The target is a DUF1659 domain-containing protein from Lactobacillus iners: MKMKTKTVSQKVEYIFINPKYDEGEKVFTFKNLKPDADYASVVNVGKAIAKLHKGDSFKNATLIQSNEIIAE

The starting binder is an antibody Fv: VH: QVQLVQSGAEVKKPGASVKVSCKASGYSSNYTFMNWMRQAPGQGLEWMGWILPYNGNTKYADKFQGRVTFTLDTSISTAYMELSRLRSDDTAVYYCARGPGAKLWRLVYWGQGTLVTVSS VL: DVVMTQSPLSLPVTLGQPASISCRSSQSLVDSKGTNRLHWYLQKPGQSPQLLIYKASNRDSGVPDRFSGSGSGTDFTLKISRVEAEDVGVYYCMQILDDTITFGQGTKLEIK

Backbone model:
């Protein structure tokens, strides 16, 4: 019996720091991220989003995956 | 816990500059804003600005824009406040302060204060 | 710049009596989510300032329930229902609507 995994959904949470946010941080979520997205592109999107918002500093991106375990 | 220890008292003449240090000890995050305040004798608190150690970004209160500079030496966990072109109404106790996180409104850790006296 | 104005600046109070402190801002302190970005601090004699009330009406942890905050927009009030000796000090309202801080002038509360 072989076991394998298949990514069935993926999202990324971008975290930004700005004093104007009540908690000093803001989380912006992109759902339906492609399973094969490269991490450098994910980070560059976060940096680009920060540049569009006055005073934001990009902190990090957190990748969240849902995987199906399949028996063959 | 974070402890903030400031440099000692200074006496300056009008027109000079002063540089106050604020050394953080204990665990501290570079995602927490370091604020500078002052309090003239018998007067209230006055916010001078903040620096974010993570990226060095600063914000200065309009009153001090052009006269104040915040810097960091991350290798020794120390923030600096430099105020130039001093005048007698700059006589005050200067404080550094920060919180445990990125919330600018929750200032929990305060330095002991540094008296700067400006007199001719 | 946001200007913060407190009244009174000096507040002598008899022990056990109520006290009320007003804070007025030059512009609305309501953010895009409807939050009042107004906070209250107490500086007891010889001590660092400590947070009492955040977001206009929320008591910080460990703050006695005799302290309450109210108001919205430009007008805010701090109330002490029954003043105790330990309440002596200078009370500041503080705003952070955007990325800058402004304190009120302070209200010195004393027992008469």
């Amino acid at each position: 019996m072989k076991m394998k995994t298949k990514t069935v959904s993926q999202k990324v949470e971008y975290i930004f720091i700005n004093p104007k946010y009540d908690e000093g941080e803001k989380v912006f979520t992109f759902k339906n991220l492609k399973p094969d997205a490269d991490y450098a592109s994910v980070v560059n999107v976060g940096k680009a989003i920060a540049k569009l918002h006055k005073g934001d500093s990009f902190k990090n991106a957190t990748l969240i995956q849902s995987n199906e375990i399949i028996a063959e | 816990q974070v402890q903030l220890v400031q440099s000692g008292a200074e006496v300056k003449k009008p027109g000079a500059s002063v540089k106050v240090s604020c050394k953080a000890s204990g665990y501290s995050s570079n995602y927490t804003f370091m604020n500078w305040m002052r309090q003239a004798p018998g007067q209230g608190l006055e916010w001078m600005g903040w620096i974010l150690p993570y990226n060095g970004n600063t914000k200065y209160a309009d009153k001090f824009q052009g006269r104040v500079t915040f810097t960091l030496d991350t290798s020794i966990s120390t923030a600096y406040m430099e105020l130039s072109r001093l005048r007698s109404d700059d006589t005050a106790v200067y404080y550094c302060a920060r919180g445990p996180g990125a919330k600018l409104w929750r200032l929990v850790y305060w330095g002991q204060g540094t008296l700067v006296t400006v007199s001719s | 710049d946001v200007v913060m104005t407190q009244s009174p600046l000096s507040l002598p109070v008899t022990l056990g009596q109520p006290a009320s402190i007003s804070c007025r801002s030059s512009q609305s302190l309501v953010d895009s989510k409807g939050t009042n970005r107004l906070h209250w601090y107490l500086q007891k004699p010889g001590q660092s300032p400590q947070l009492l009330i955040y977001k206009a009406s929320n008591r910080d942890s460990g703050v006695p329930d005799r302290f309450s905050g109210s108001g919205s927009g430009t007008d805010f009030t701090l109330k002490i229902s029954r003043v105790e000796a330990e309440d002596v000090g200078v009370y500041y309202c503080m705003q952070i609507l955007d990325d800058t801080i402004t304190f009120g002038q302070g209200t010195k509360l004393e027992i008469k």

The site combines a target loop, Pro19 to Gly24, with the strand residues Ile17, Glu25, Ser57, Phe58 and Lys59. Ile17 and Pro19 offer nonpolar surface, while Asp22 and Glu23 make part of the loop acidic. Antibody residues are marked heavy or light and numbered sequentially along each chain. All structures and binding outcomes here are computed predictions, not assay results.

## Mutant 1: light R37Y

Light R37Y, in CDR-L1, is predicted to bind worse than the start. The arginine hydrogen-bonds to the backbone of target Pro19 and Lys20, whereas the tyrosine cannot be placed reliably. Losing those bonds is a plausible cause, and the start remains the incumbent.

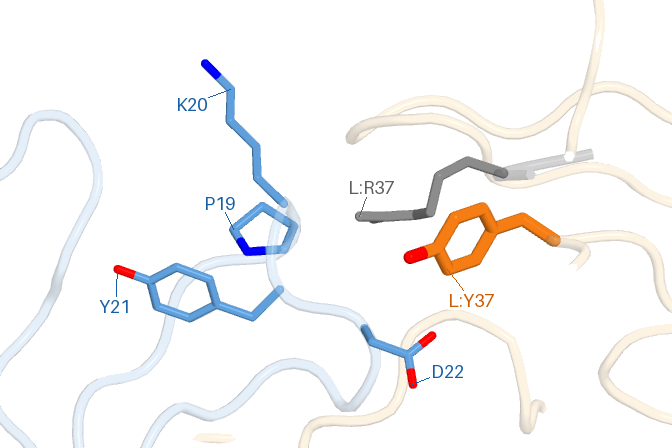
Light R37Y beside target Pro19 to Asp22, with the old side chain gray, the new one orange and target residues blue. The close-ups each come from a single predicted structure, whose polar contacts are dashed; some don't hold up in repeat predictions, and the text doesn't count them.

## Mutant 2: heavy K103A

With heavy K103A, in CDR-H3, computed binding goes up. The lysine forms a salt bridge with target Glu23. Alanine gives that up but still rests against Glu23 and adds a hydrogen bond between their backbones. The smaller side chain may let the main chains fit together better. This mutant becomes the incumbent.

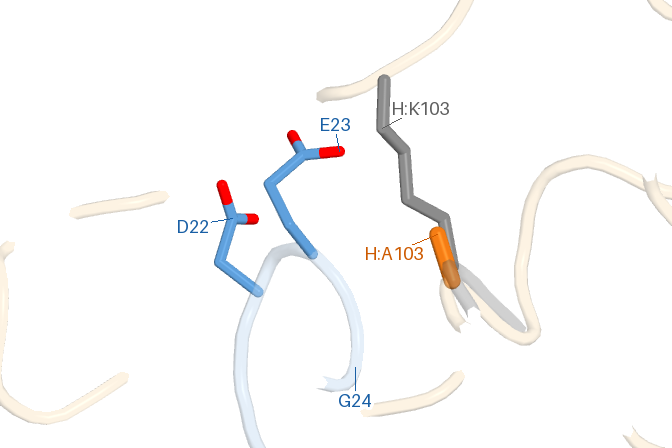
Heavy K103A with target Asp22, Glu23 and Gly24.

## Mutant 3: light R37E

The predicted effect of light R37E is strongly negative. Arginine lies against target Lys20 and bonds to the loop backbone, while glutamate's placement is uncertain. Its carboxylate cannot donate hydrogen bonds and is probably repelled by the acidic loop, so arginine stays.

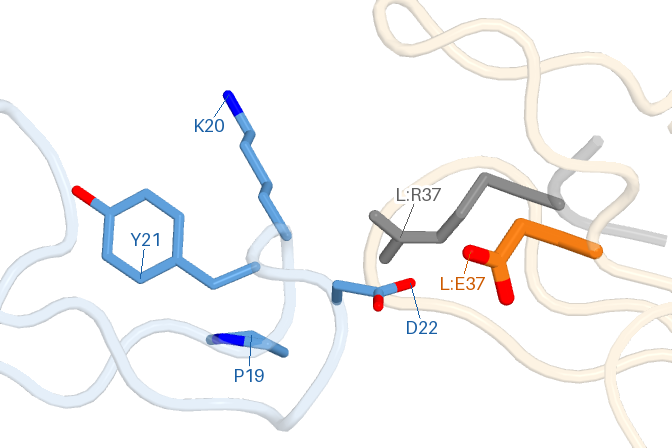
Light R37E with target Pro19 to Asp22.

## Mutant 4: light K55N

Light K55N, in CDR-L2, leaves computed binding about level and is not kept. Salt bridges to target Asp22 and Glu23 give way to a hydrogen bond with Asp22. A close approach between the negative charges of light Asp31 and target Asp22 also disappears, which may offset the loss.

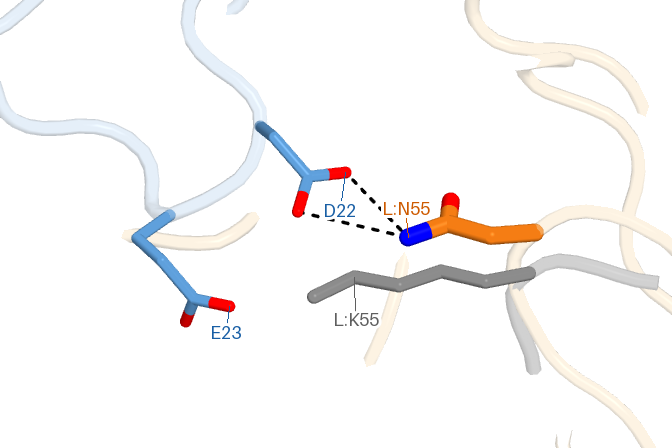
Light K55N with target Asp22 and Glu23.

## Mutant 5: heavy Y54L

Heavy Y54L, in CDR-H2, is predicted to bind better and is carried forward. Tyrosine hydrogen-bonds to the backbone of target Phe58, whereas leucine only grazes Ile17 and Ser57 to Lys59. Nearby heavy Leu52, however, now settles against target Ile17, so the benefit may come from a neighbor's improved fit.

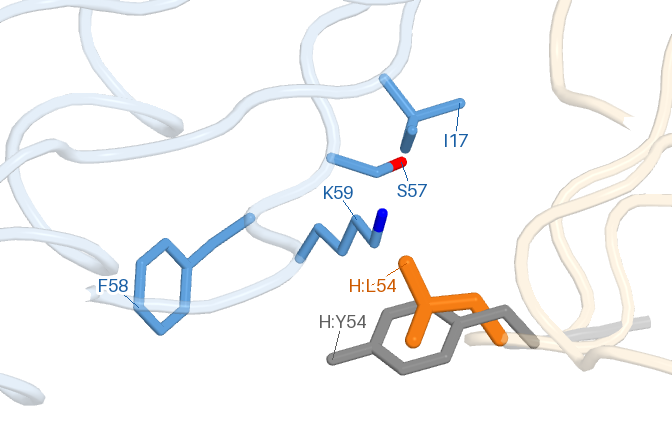
Heavy Y54L with target Ile17, Ser57, Phe58 and Lys59.

## Mutant 6: light D31N

For light D31N, in CDR-L1, the predicted effect is positive. Aspartate holds a like charge near target Asp22, while neutral asparagine hydrogen-bonds to it. Light Thr35 also gains a bond to Asp22, and light Arg37 one to the backbone of target Tyr21, although light Lys55 loses its salt bridge to Asp22. Relieving repulsion probably lets the loops fit more closely. The change joins the incumbent.

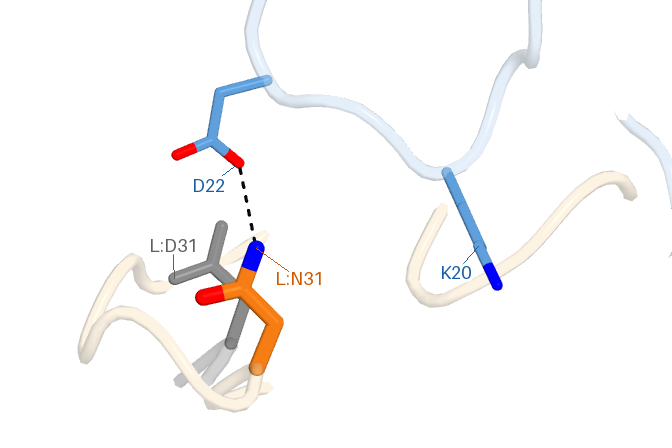
Light D31N with target Lys20 and Asp22.

## Mutant 7: heavy L52H

With heavy L52H, in CDR-H2, computed binding goes down. Leucine contacts target Ile17; histidine instead touches and hydrogen-bonds to Ser57. The backbone bond between light Asp98 and target Lys20 is also lost. The new polar contact apparently cannot repay these losses, and leucine stays.

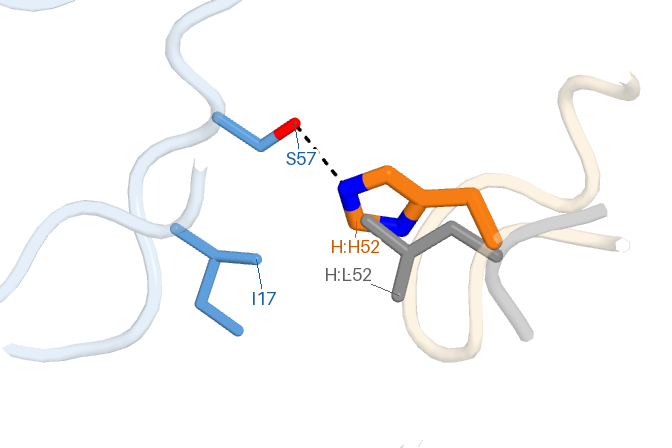
Heavy L52H with target Ile17 and Ser57.

## Mutant 8: heavy L54M

Heavy L54M is predicted to bind about as well as the incumbent. Flexible methionine lies against target Ile17, Ser57 and Lys59, which leucine only brushes. The extra contact brings no clear benefit, so leucine is retained.

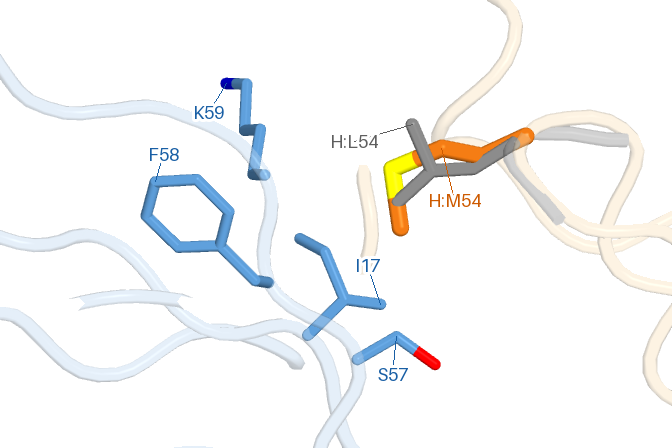
Heavy L54M with target Ile17, Ser57, Phe58 and Lys59.

## Mutant 9: heavy Y31N

Heavy Y31N, in CDR-H1, has a neutral predicted effect and is set aside. Asparagine meets target Ile17 and Lys59 as tyrosine does, and heavy Leu54 gains contact with Lys59. The aromatic ring therefore seems dispensable.

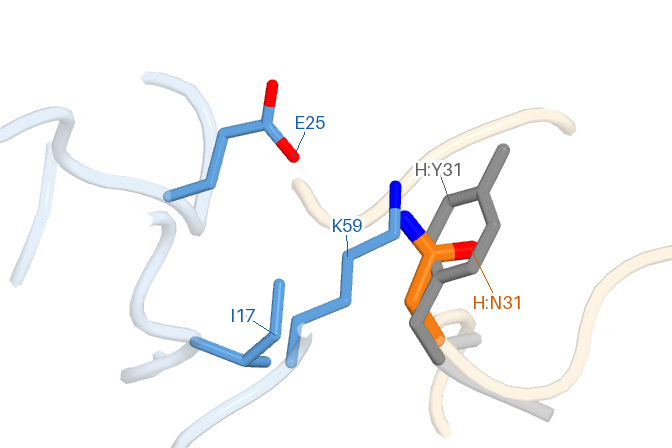
Heavy Y31N with target Ile17, Glu25 and Lys59.

## Mutant 10: light I96N

After light I96N, in CDR-L3, computed binding holds steady. Both side chains merely skim target Pro19, which may explain why polarity matters little here. Light Arg37 stops resting on target Lys20 without evident cost. The incumbent stands.

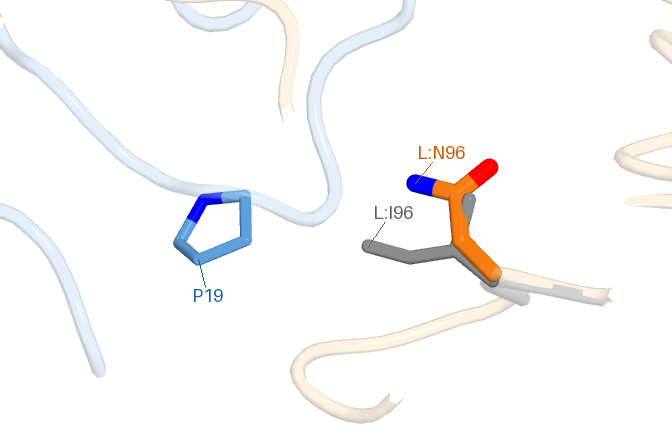
Light I96N with target Pro19.

## Mutant 11: light I96A

Light I96A makes no clear difference to predicted binding and is not adopted. Alanine has no lasting contact with the target, and light Arg37 loses its packing against target Lys20 and its bond to the Tyr21 backbone. Those contacts, like isoleucine's faint touch on Pro19, appear secondary.

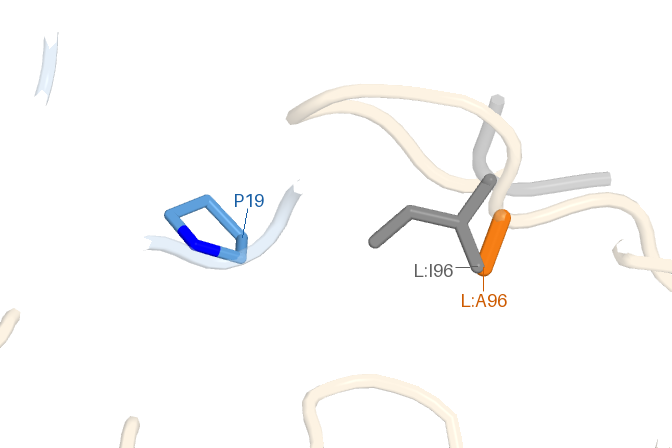
Light I96A with target Pro19.

## Mutant 12: light R37Y

Light R37Y, now made on the updated incumbent, again has a negative predicted effect. Arginine here bonds to the backbone of target Pro19, Lys20 and Tyr21 and forms a salt bridge with Asp22. Tyrosine offers only a hydrogen bond to Asp22, while light Asn31 and Thr35 lose theirs. Arginine seems to organize this network and is kept.

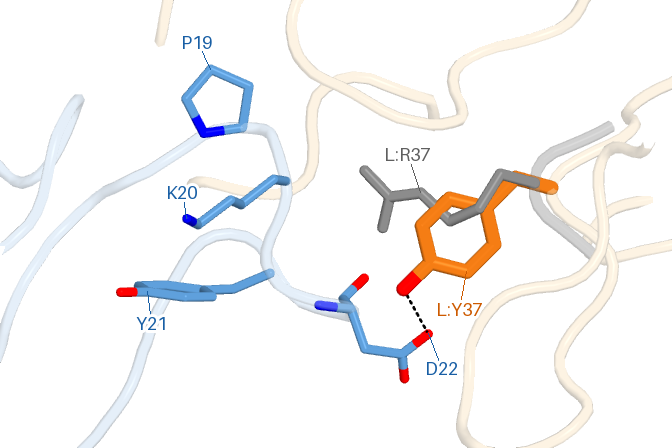
Light R37Y with target Pro19 to Asp22.

## Mutant 13: light R37P

The light R37P mutant is predicted to bind worse and is dropped. Proline makes no stable target contact, and light Asn31 loses its bond to target Asp22. Light Lys55 regains a salt bridge to Asp22, but this apparently cannot replace arginine's hold on the loop backbone.

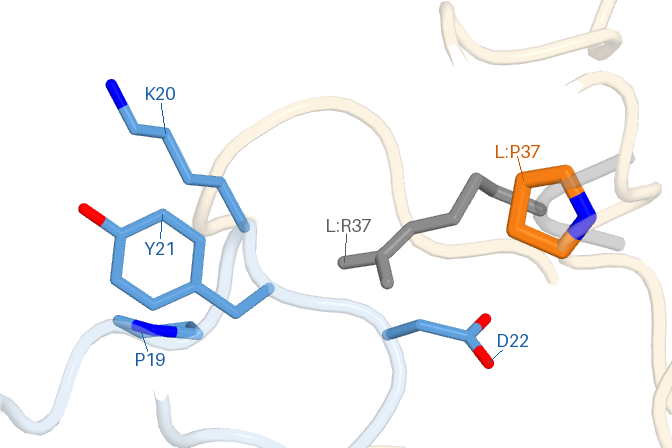
Light R37P with target Pro19 to Asp22.

## Mutant 14: heavy W105Y

With heavy W105Y, in CDR-H3, computed binding is essentially unchanged. Tryptophan hydrogen-bonds to the backbone of target Asp22, whereas tyrosine bonds to and leans on Glu23. The exchange looks even, and the incumbent remains.

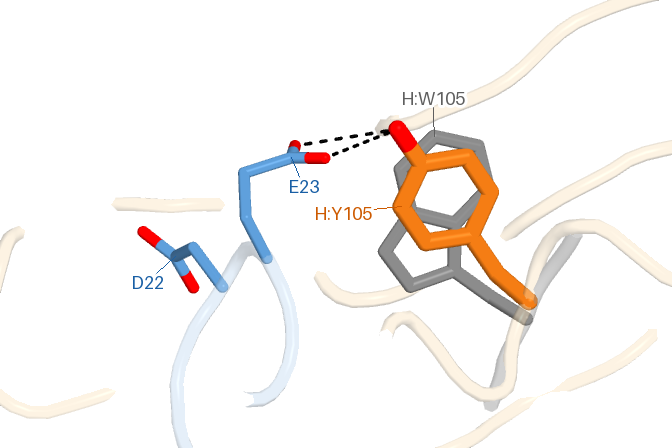
Heavy W105Y with target Asp22 and Glu23.

## Mutant 15: heavy W105R

The predicted effect of heavy W105R is neutral. Arginine preserves the bond to the target Asp22 backbone and adds a salt bridge with Glu23, while light Lys55 loses contact with Asp22. That loss, or the cost of stripping water from charges, may cancel the gain. Tryptophan stays.

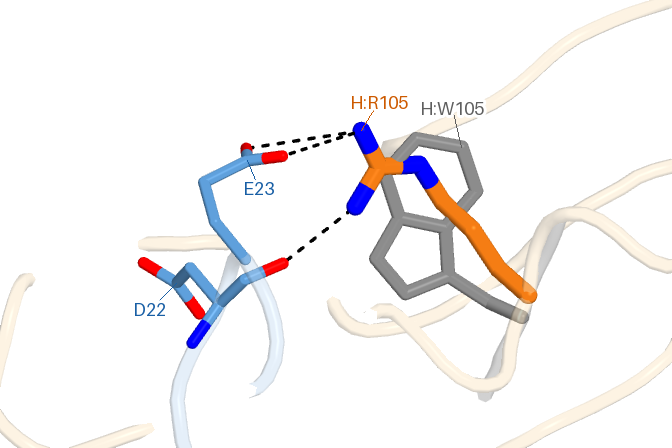
Heavy W105R with target Asp22 and Glu23.

## Mutant 16: light D98Q

Light D98Q, in CDR-L3, is predicted to bind much like the incumbent and is not kept. Both residues hydrogen-bond to target Lys20 from backbone to backbone, which probably makes the side chain unimportant.

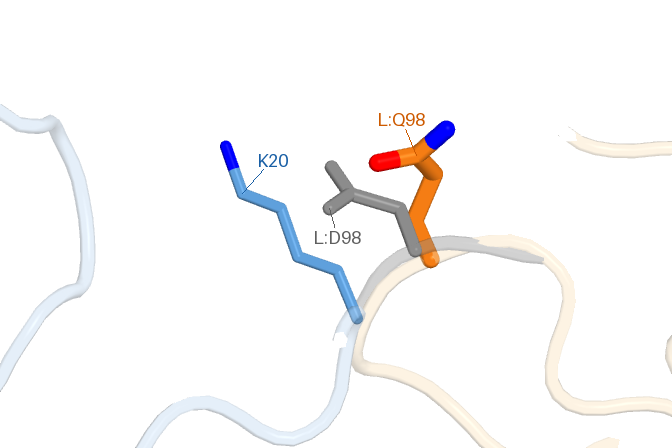
Light D98Q with target Lys20.

## What the target wants

The best design combines heavy K103A, heavy Y54L and light D31N. It is predicted to bind far better than the start, with moderate confidence in the modelled interface.

Its sequence is: VH: QVQLVQSGAEVKKPGASVKVSCKASGYSSNYTFMNWMRQAPGQGLEWMGWILPLNGNTKYADKFQGRVTFTLDTSISTAYMELSRLRSDDTAVYYCARGPGAALWRLVYWGQGTLVTVSS VL: DVVMTQSPLSLPVTLGQPASISCRSSQSLVNSKGTNRLHWYLQKPGQSPQLLIYKASNRDSGVPDRFSGSGSGTDFTLKISRVEAEDVGVYYCMQILDDTITFGQGTKLEIK

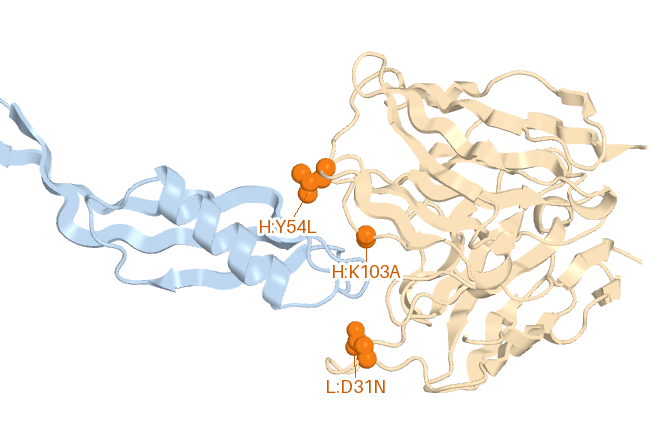
The final complex, with the target pale blue, the binder pale orange and side chains that differ from the start as orange spheres.

At the target's loop, the predictions favor hydrogen-bond donors. Light Arg37 reaches the backbone of Pro19 to Tyr21, and neutral, polar light Asn31 and Thr35 join it around Asp22. They also favor a small alanine at heavy 103, whose backbone pairs with that of target Glu23. Target Ile17 and Pro19 are covered by nonpolar side chains, including heavy Leu52 and the unvaried heavy Phe33, Trp50 and Leu104. At heavy 54, leucine or methionine is preferred to tyrosine.

Heavy 31 and 105 and light 55, 96 and 98 tolerate the changes tried. The predictions argue against acidic residues at light 31 or 37, against giving up light Arg37, and against histidine at heavy 52. An added salt bridge or hydrogen bond does not by itself raise computed binding, so each change is best judged together with what its neighbors gain or lose.